# Covering a charged and greasy face of Hfq

## The surface to be covered

The patch of target under this binder mixes exposed hydrophobic side chains with many charged ones, most of them positive. It is built from strands and loops, with the end of a helix at one side. The target is Hfq from Paenibacillus, a member of a bacterial protein family that binds RNA. The binder is a 90-residue minibinder that lays two helices, its third and fourth, across the patch. Every structure and every outcome below is computed by a model; none is a laboratory measurement.

Target sequence: MSNNVQDLFLNQCRREKVKVTIFLANGVPMMGKIIHYDAYSIVIEVEKGGYQAFIYKHAILSIVPVFAVGITARQKCNVELHSNDLLSHCLMKKIPVELYLINGKKMTGTISHYDKYSLVLNSPDRKQNFIFKHGVSTILPSEKVILTTAKPI

Starting binder sequence: MFEEKFRKIERELRRAGGGSIEAYKEFIRAATRLLKENPGASRKERRALAQGVHDHVSRVDFKSKAEFEEIEEAMSELVKALADLEELDQ

Predicted complex (target, then binder):
Amino acid sequence: MSNNVQDLFLNQCRREKVKVTIFLANGVPMMGKIIHYDAYSIVIEVEKGGYQAFIYKHAILSIVPVFAVGITARQKCNVELHSNDLLSHCLMKKIPVELYLINGKKMTGTISHYDKYSLVLNSPDRKQNFIFKHGVSTILPSEKVILTTAKPI
Amino acid sequence: MFEEKFRKIERELRRAGGGSIEAYKEFIRAATRLLKENPGASRKERRALAQGVHDHVSRVDFKSKAEFEEIEEAMSELVKALADLEELDQ
């Protein structure tokens, strides 16, 4: 499934051994490199002391690598503008958004990828923010988005 | 050359005691200056520096969210400098 952005992102982080900051729901960041992941969890190796942390994905809000990793699968290029999906419209039109996490943190940027449970937000300071949707409270597009209601024609 | 300059910056962090947020902020800013002053460094060398800075920051015992945010602001400057240089390589 090349369209699973989460798996592509996590695998690239692991393959490139890029150092990441993992922001948890309780606001305590974990810093290290991703060495393993499965459907429910991520394992990071913490450079300080060399020990491993097993982190349930439900506890994670976002993951930020120190440099951007390449996500090779393209988001579906032909997602129709008449979709009811705000994310598809913001992605296709490259509309900057403000994004609020459930812990109250504000982020800004453009959405480059998303899947069922996650999205990637590229901020103006060039950070690549991988964000679990369960960690998102609100997305505010910077300009009005015209969404069509699906109706029989 | 580039690696040797970074190791010099690392030694300066250790001499400063390595325990204060200000010492870490100066360390990150010095690394950022090194990136900007050495545009001939390879992509691999620049990324290795950024990884090394992140490793040092990971050892900080943050006493508050405010301290973490100060370090994150400095790290954002490093990340931006790295990305700008990588864009120029294209």
């Amino acid at each position: 499934m090349s369209n699973n952005v989460q798996d592509l992102f996590l695998n690239q982080c692991r393959r490139e051994k890029v150092k990441v900051t993992i922001f948890l729901a309780n606001g305590v960041p974990m810093m290290g490199k991703i060495i393993h992941y499965d459907a429910y969890s991520i394992v990071i190796e913490v450079e300080k002391g060399g020990y491993q942390a097993f982190i349930y994905k439900h506890a994670i809000l976002s993951i930020v690598p120190v440099f951007a990793v390449g996500i090779t699968a393209r988001q579906k290029c032909n997602v129709e503008l008449h979709s009811n999906d705000l994310l598809s419209h913001c992605l296709m039109k490259k509309i900057p958004v403000e994004l609020y996490l459930i812990n109250g943190k504000k982020m800004t940027g453009t959405i480059s990828h998303y899947d069922k449970y996650s999205l990637v937000l590229n901020s103006p300071d060039r950070k690549q923010n991988f964000i679990f949707k369960h960690g998102v409270s609100t997305i505010l597009p910077s300009e009005k988005v015209i969404l069509t209601t699906a109706k029989p024609i | 050359m580039f690696e040797e300059k970074f190791r010099k910056i690392e030694r300066e962090l250790r001499r400063a005691g390595g325990g204060s947020i200000e010492a870490y902020k100066e360390f990150i800013r010095a690394a950022t200056r090194l990136l900007k002053e050495n545009p001939g460094a390879s992509r691999k060398e620049r990324r290795a520096l950024a990884q090394g800075v992140h490793d040092h920051v990971s050892r900080v015992d943050f006493k508050s969210k405010a301290e973490f945010e100060e370090i994150e602001e400095a790290m954002s400057e490093l990340v931006k400098a790295l990305a700008d240089l990588e864009e120029l390589d294209q």

At the start, the binder's helix 3 faces the target's loop K17–K19, the strand residue M31 and the loop residues E47 and K48. Helix 4 runs past F23 and P29 towards D125, R126 and K127. V66 and F67 lie between these regions. Each trial changes the current lead, which at first is the starting design.

## Helix 3 beside E16, K19 and V66

What happens if R47 gives up its charge, in the swap R47→L? This binder arginine forms a salt bridge with the target's E16 and packs against F67. The modelled interaction gets much weaker, and the lead stays as it was. The model no longer settles on a binding position, so L47 has no contacts worth reading. Leucine is uncharged and cannot pair with E16, which probably contributes.

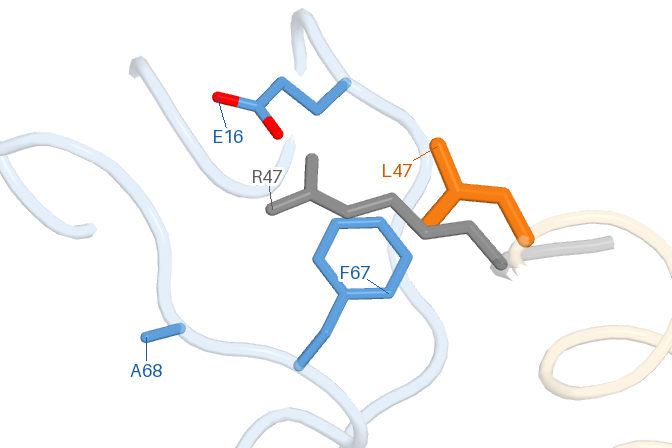
R47→L, laid onto the earlier pose, near target residues E16, F67 and A68; the old side chain is gray, the new one orange and the target blue. The close-ups each come from a single predicted structure, whose polar contacts are dashed; only those that persist from model to model count as bonds in the text.

Can three polar positions change together: D55→E, R59→Q and E72→G? D55 bridges to the target's K19 while sitting near the like-charged E47. R59 packs on K48 and hydrogen-bonds to it through the binder's own backbone. E72 bridges to K127. Together the swaps make the modelled interaction much weaker, and they are dropped. No reliable position emerges. E72→G removes a negative charge opposite K127, a plausible factor, but the trial cannot separate the three.

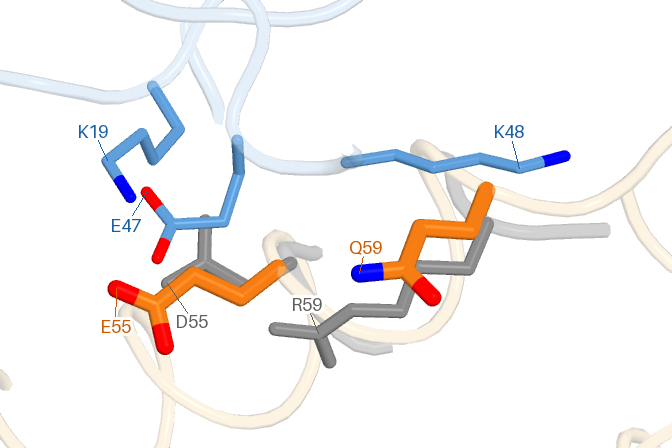
D55→E and R59→Q, laid onto the earlier pose, near target residues K19, E47 and K48.

How much does the ring of H54 matter, if H54→S replaces it with something small? The histidine packs on K19, V20, M31 and V66 and hydrogen-bonds to T21. With serine, the modelled interaction gets weaker, so H54 stays. S54 reaches only K19 and V66. R47 gains a hydrogen bond to the backbone of A68, and A83 gains one to R126 through its own backbone, but these do not make up the difference. Serine is probably too small to fill the space.

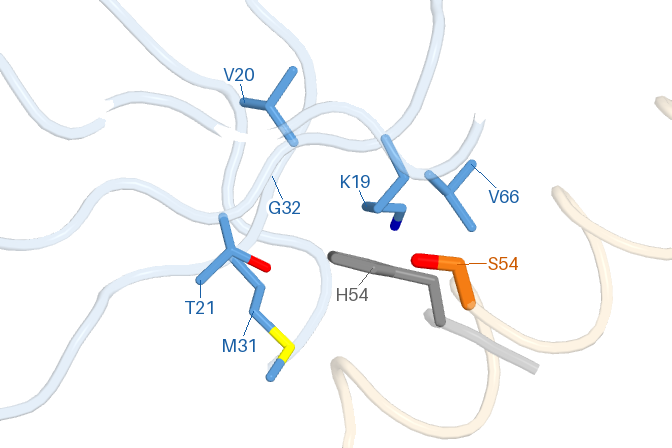
H54→S near target residues K19, V20, T21, M31, G32 and V66.

Would neutral or weakly charged polar groups serve, in R47→Q, S58→N and E72→H? R47 and E72 hold their salt bridges to E16 and K127, while S58 packs on M31. The answer is a much weaker modelled interaction, and the lead is unchanged. Again the binder finds no dependable placement. Two salt-bridging side chains are lost at once, which may explain much of the drop; the share due to S58→N remains unknown.

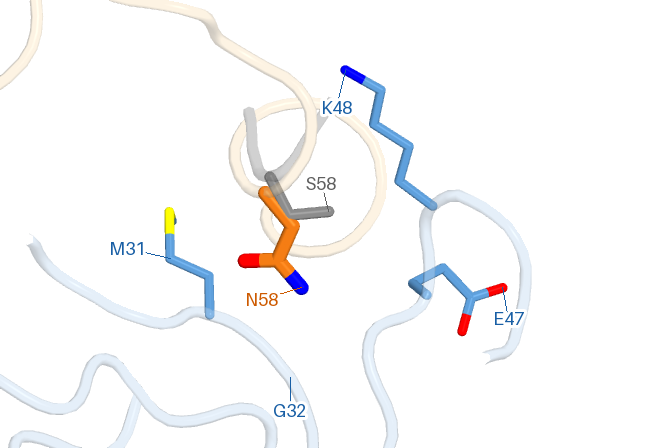
S58→N, laid onto the earlier pose, near target residues M31, G32, E47 and K48.

Does a single methyl group count at A50→G? A50 only grazes the target's V66. Even so, the modelled interaction gets much weaker, and alanine is kept. G50 still grazes V66, and the one recorded loss is elsewhere: S76's hydrogen bond to D125. These contacts do not account for so large a fall.

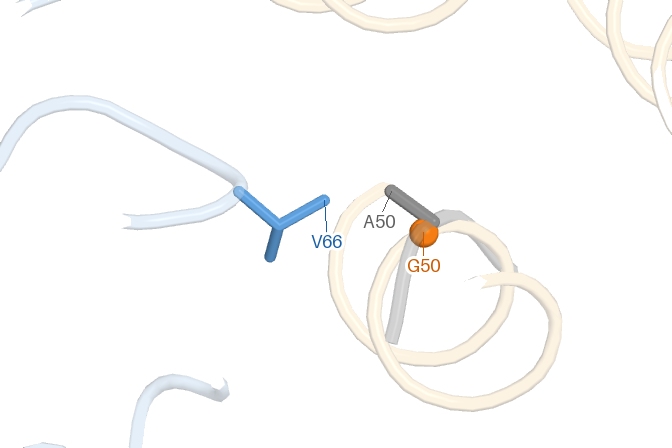
A50→G near target residue V66.

## Helix 4 along F23, P29 and R126

Can a branched aliphatic side chain stand in for an aromatic one, in F68→I? The phenylalanine packs on F23 and P29. Here the modelled interaction barely moves, and the lead keeps F68. I68 holds on to P29 but not F23. Meanwhile E72 packs on F23 and exchanges its salt bridge with K127 for one with K105. That substitute charge pairing may help to balance the lost aromatic contact.

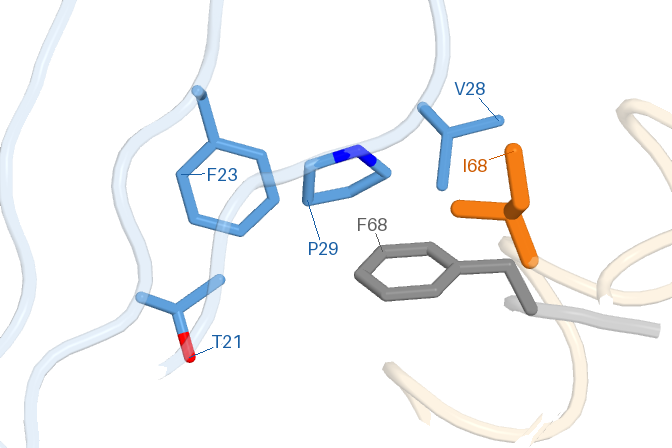
F68→I near target residues T21, F23, V28 and P29.

What if the side chain next to R126 all but disappears, in A83→G? A83 packs on that arginine. The modelled interaction gets stronger, and G83 is carried forward in a new lead. G83 hardly meets R126, while R47 gains a hydrogen bond to the backbone of A68 and A50 now packs on V66; R59 loses its packing on K48. Less bulk beside R126 may let the binder settle better, though the contacts only hint at this.

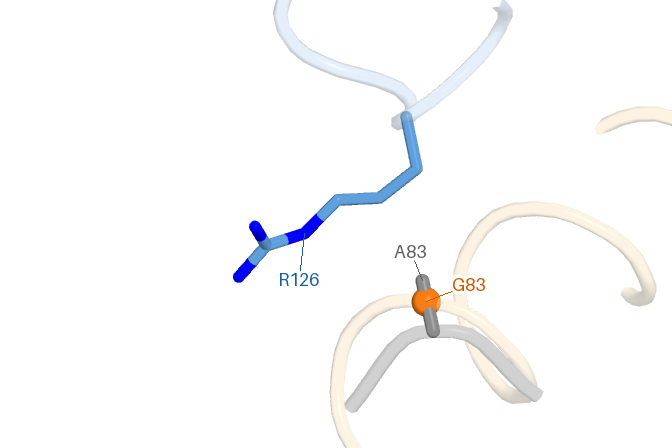
A83→G near target residue R126.

## Charges facing K19, R126 and K127

Is D55 better replaced by something hydrophobic, as in D55→M? The aspartate bridges to K19 and packs on E47, whose like charge is close by. The swap leaves the modelled interaction much weaker, so D55 remains. No trustworthy position is predicted for M55. Methionine escapes the repulsion from E47 but cannot pair with K19, and that loss probably matters more.

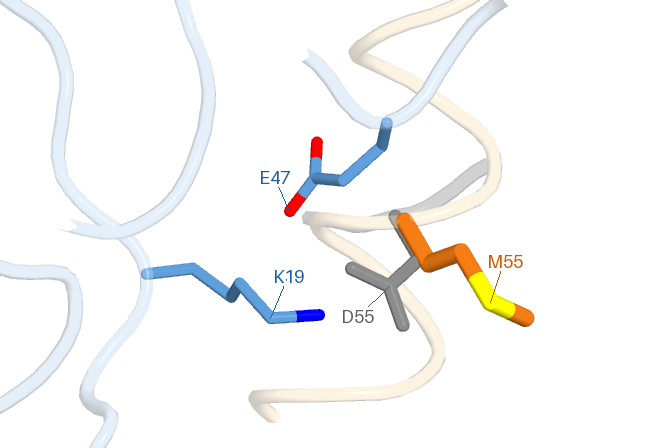
D55→M, laid onto the earlier pose, near target residues K19 and E47.

Could S58→P, R59→Q and D84→S be tolerated together? S58 packs on M31 and E47, R59 just grazes K48, and D84 forms a salt bridge with R126. The modelled interaction gets much weaker, and none of the three is kept. The model offers no firm placement. Losing D84's charge opposite R126 is one plausible cause, but no swap here is tested alone.

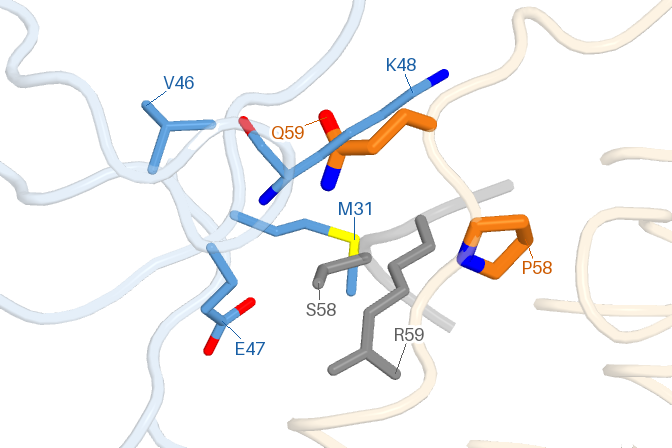
S58→P and R59→Q, laid onto the earlier pose, near target residues M31, V46, E47 and K48.

What does reversing a charge do, in E72→R? The glutamate bridges to K127. With arginine there, a much weaker modelled interaction results, and the lead does not change. R72 cannot be placed with confidence. Positive charge facing the positive K127 would be expected to repel.

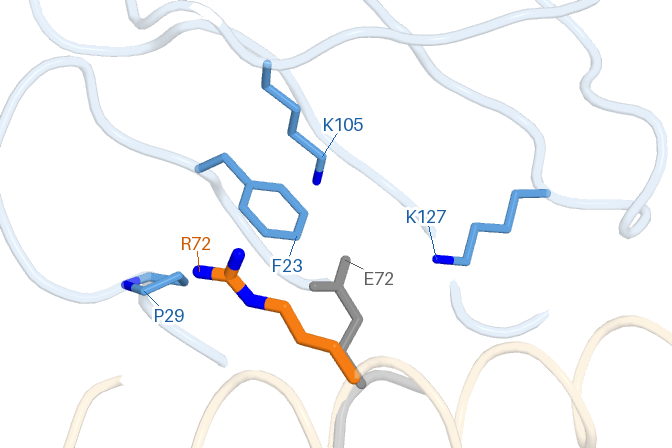
E72→R, laid onto the earlier pose, near target residues F23, P29, K105 and K127.

Is shape enough without charge, in E87→Q? E87 packs on R126 and bridges to it. Although glutamine is nearly the same size, the modelled interaction gets much weaker, and E87 stays. Q87 still packs on R126 and hydrogen-bonds to it, but R47 loses its bond to the backbone of A68. A neutral side chain gives up the charge attraction to R126, a likely part of the reason.

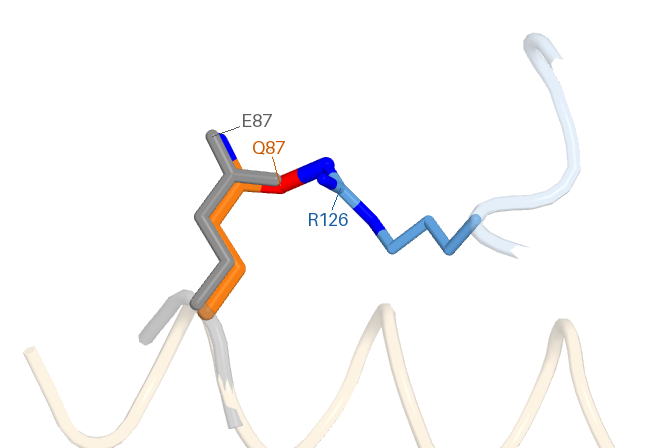
E87→Q near target residue R126.

And if E72 becomes rigid and uncharged, in E72→P? The residue at stake is the same partner of K127. The modelled interaction gets weaker, and the glutamate is retained. P72 packs on F23, Q51 adds packing on V66, and H54 adds a hydrogen bond to the backbone of V20. Against that, R47 loses A68, A50 loses V66 and F68 loses F23. The missing negative charge opposite K127 probably contributes.

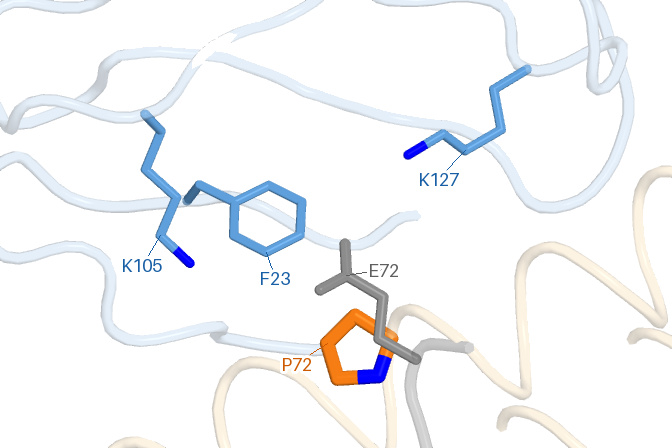
E72→P near target residues F23, K105 and K127.

## From D125 to M31 and V66

Can a large aromatic replace a flexible lysine, in K80→W? K80 packs on D125 and R126. The modelled interaction becomes much weaker with tryptophan, which is not carried forward. W80 has no well-defined predicted place. Its bulk may be hard to fit beside these residues.

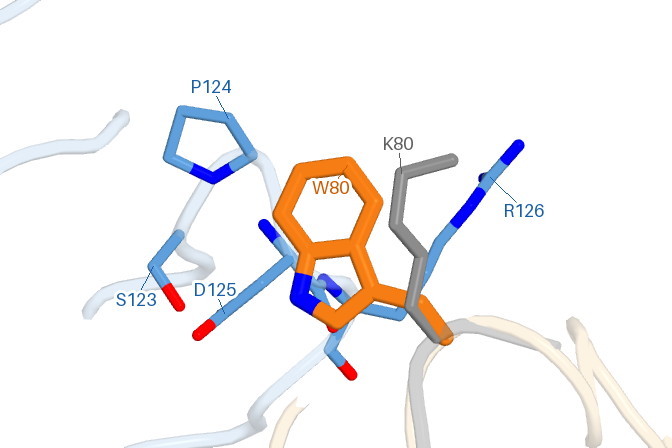
K80→W, laid onto the earlier pose, near target residues S123, P124, D125 and R126.

Does one more carbon help against M31, in V57→L? V57 already packs on that methionine. The modelled interaction gets much weaker, so valine stays. L57 keeps the M31 contact, yet R47 loses its bond to A68's backbone and A50 its packing on V66. The longer side chain may push its neighbors out of place.

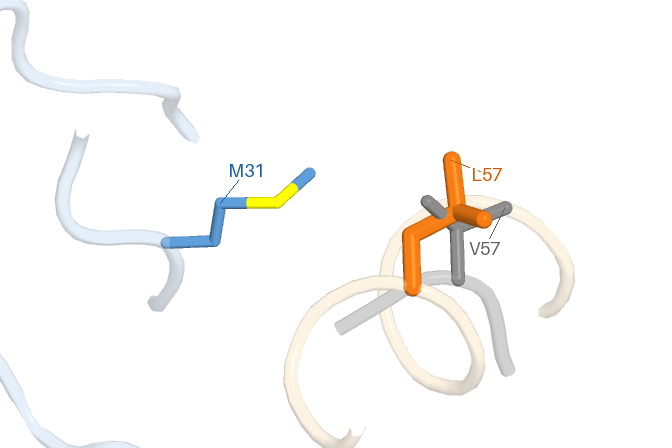
V57→L near target residue M31.

Does one more carbon help on helix 4, in V79→I? V79 packs on V66, R126 and K127. This time the modelled interaction gets stronger, and I79 joins G83 in the current lead. I79 keeps all three contacts, while F62 now packs on V28 and E72 on F23. The slightly larger hydrophobic surface probably suits this spot.

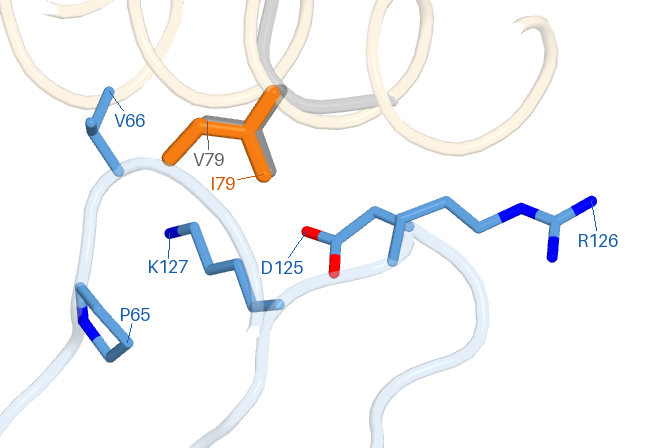
V79→I near target residues P65, V66, D125, R126 and K127.

## Around K17, V66 and D125

Can Q51→N, L78→M and I79→H work as a set? Q51 hydrogen-bonds to the backbone of K17 and K19 and packs on V18, K19 and F67. L78 has no steady contact, and I79 packs on V66, R126 and K127. The modelled interaction gets stronger, and all three swaps enter the lead. N51 keeps both hydrogen bonds but packs only on K19. M78 lightly meets V66. H79 packs on V66 and K127 and hydrogen-bonds to V66's backbone. S76 shifts its hydrogen bond from K127 to D125 and packs there, and K80 pairs with D125 backbone to backbone. The packing of F62 on V28 and E72 on F23 is lost. The added polar contacts may outweigh that, but no single swap can take the credit.

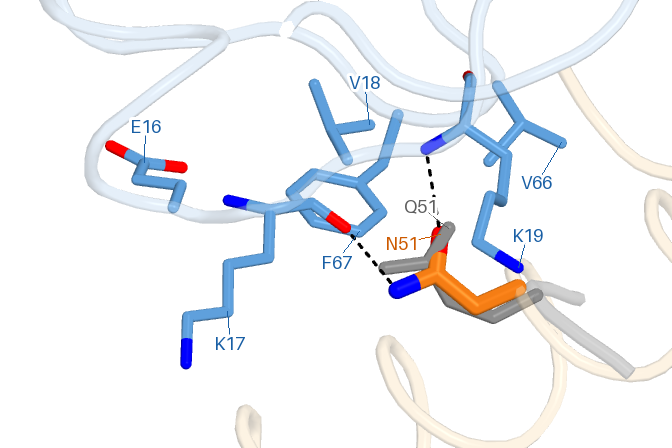
Q51→N near target residues E16, K17, V18, K19, V66 and F67.

What if R47→V, D55→Y and K80→Q arrive together? R47 bridges to E16, packs on F67 and bonds to A68's backbone; D55 bridges to K19 and packs on it and E47; K80 has its backbone pairing and packing with D125. The modelled interaction gets much weaker, and the lead stands. The binder shifts to a different position, where V47 packs on G27, Y55 packs on F23 and K105, and Q80 has no steady contact. Removing the charges that face E16 and K19 may favor the shift, though the swaps are not separated.

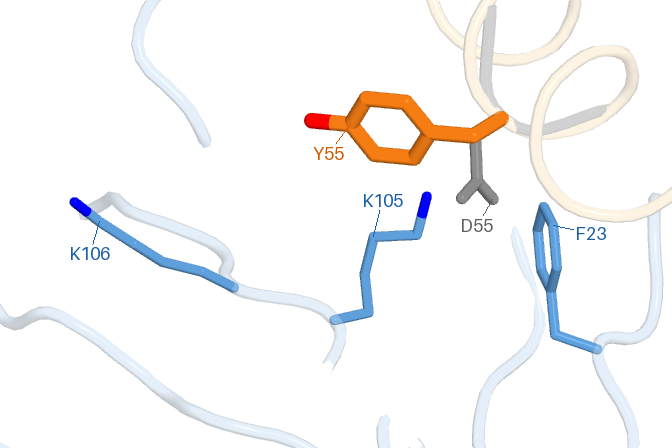
D55→Y, with the old binder laid onto the new pose, near target residues F23, K105 and K106.

## The design that comes out ahead

The overall best is the lead carrying Q51→N, L78→M, V79→H and A83→G relative to the start. Its modelled interaction is much stronger than the starting design's. Whether it binds in reality is unknown.

Final binder sequence: MFEEKFRKIERELRRAGGGSIEAYKEFIRAATRLLKENPGASRKERRALANGVHDHVSRVDFKSKAEFEEIEEAMSEMHKALGDLEELDQ

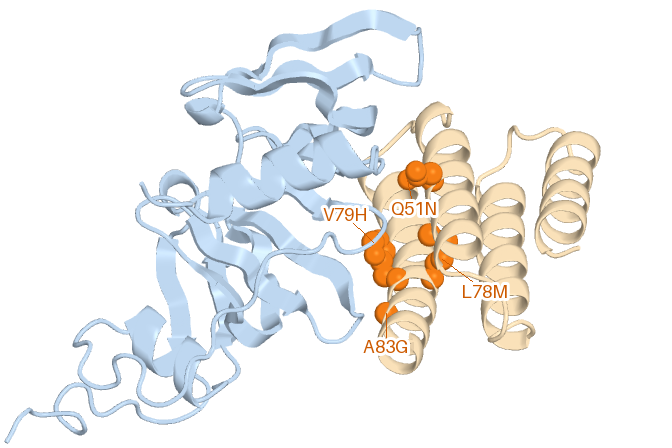
The whole final complex, with the target pale blue, the binder pale orange and the side chains that differ from the start shown as orange spheres.

## What this target wants from a binder

The predictions favor charges matched to their partners. Position 47 wants arginine for E16, and position 55 wants aspartate for K19. Position 72 wants a negative side chain for K127, and position 87 wants glutamate for R126. D84 also faces R126, but its only swap came in a group, so its importance is less certain.

Between the charges, the fit is close. H54 fills a space that serine leaves partly empty. V57 suits M31 better than leucine does, and A50 is preferred to glycine for reasons the contacts do not show. Position 68 accepts phenylalanine or isoleucine about equally. Glycine is favored at 83. At 79, isoleucine improves on valine, and histidine works within a successful group. Asparagine at 51 can keep the hydrogen bonds to the K17 and K19 backbone.

The predictions advise against neutralizing R47, D55 or E87, placing positive charge at 72, or putting tryptophan at 80. Swaps at 58 and 59 appear only in groups that fared much worse, so their own effects remain open.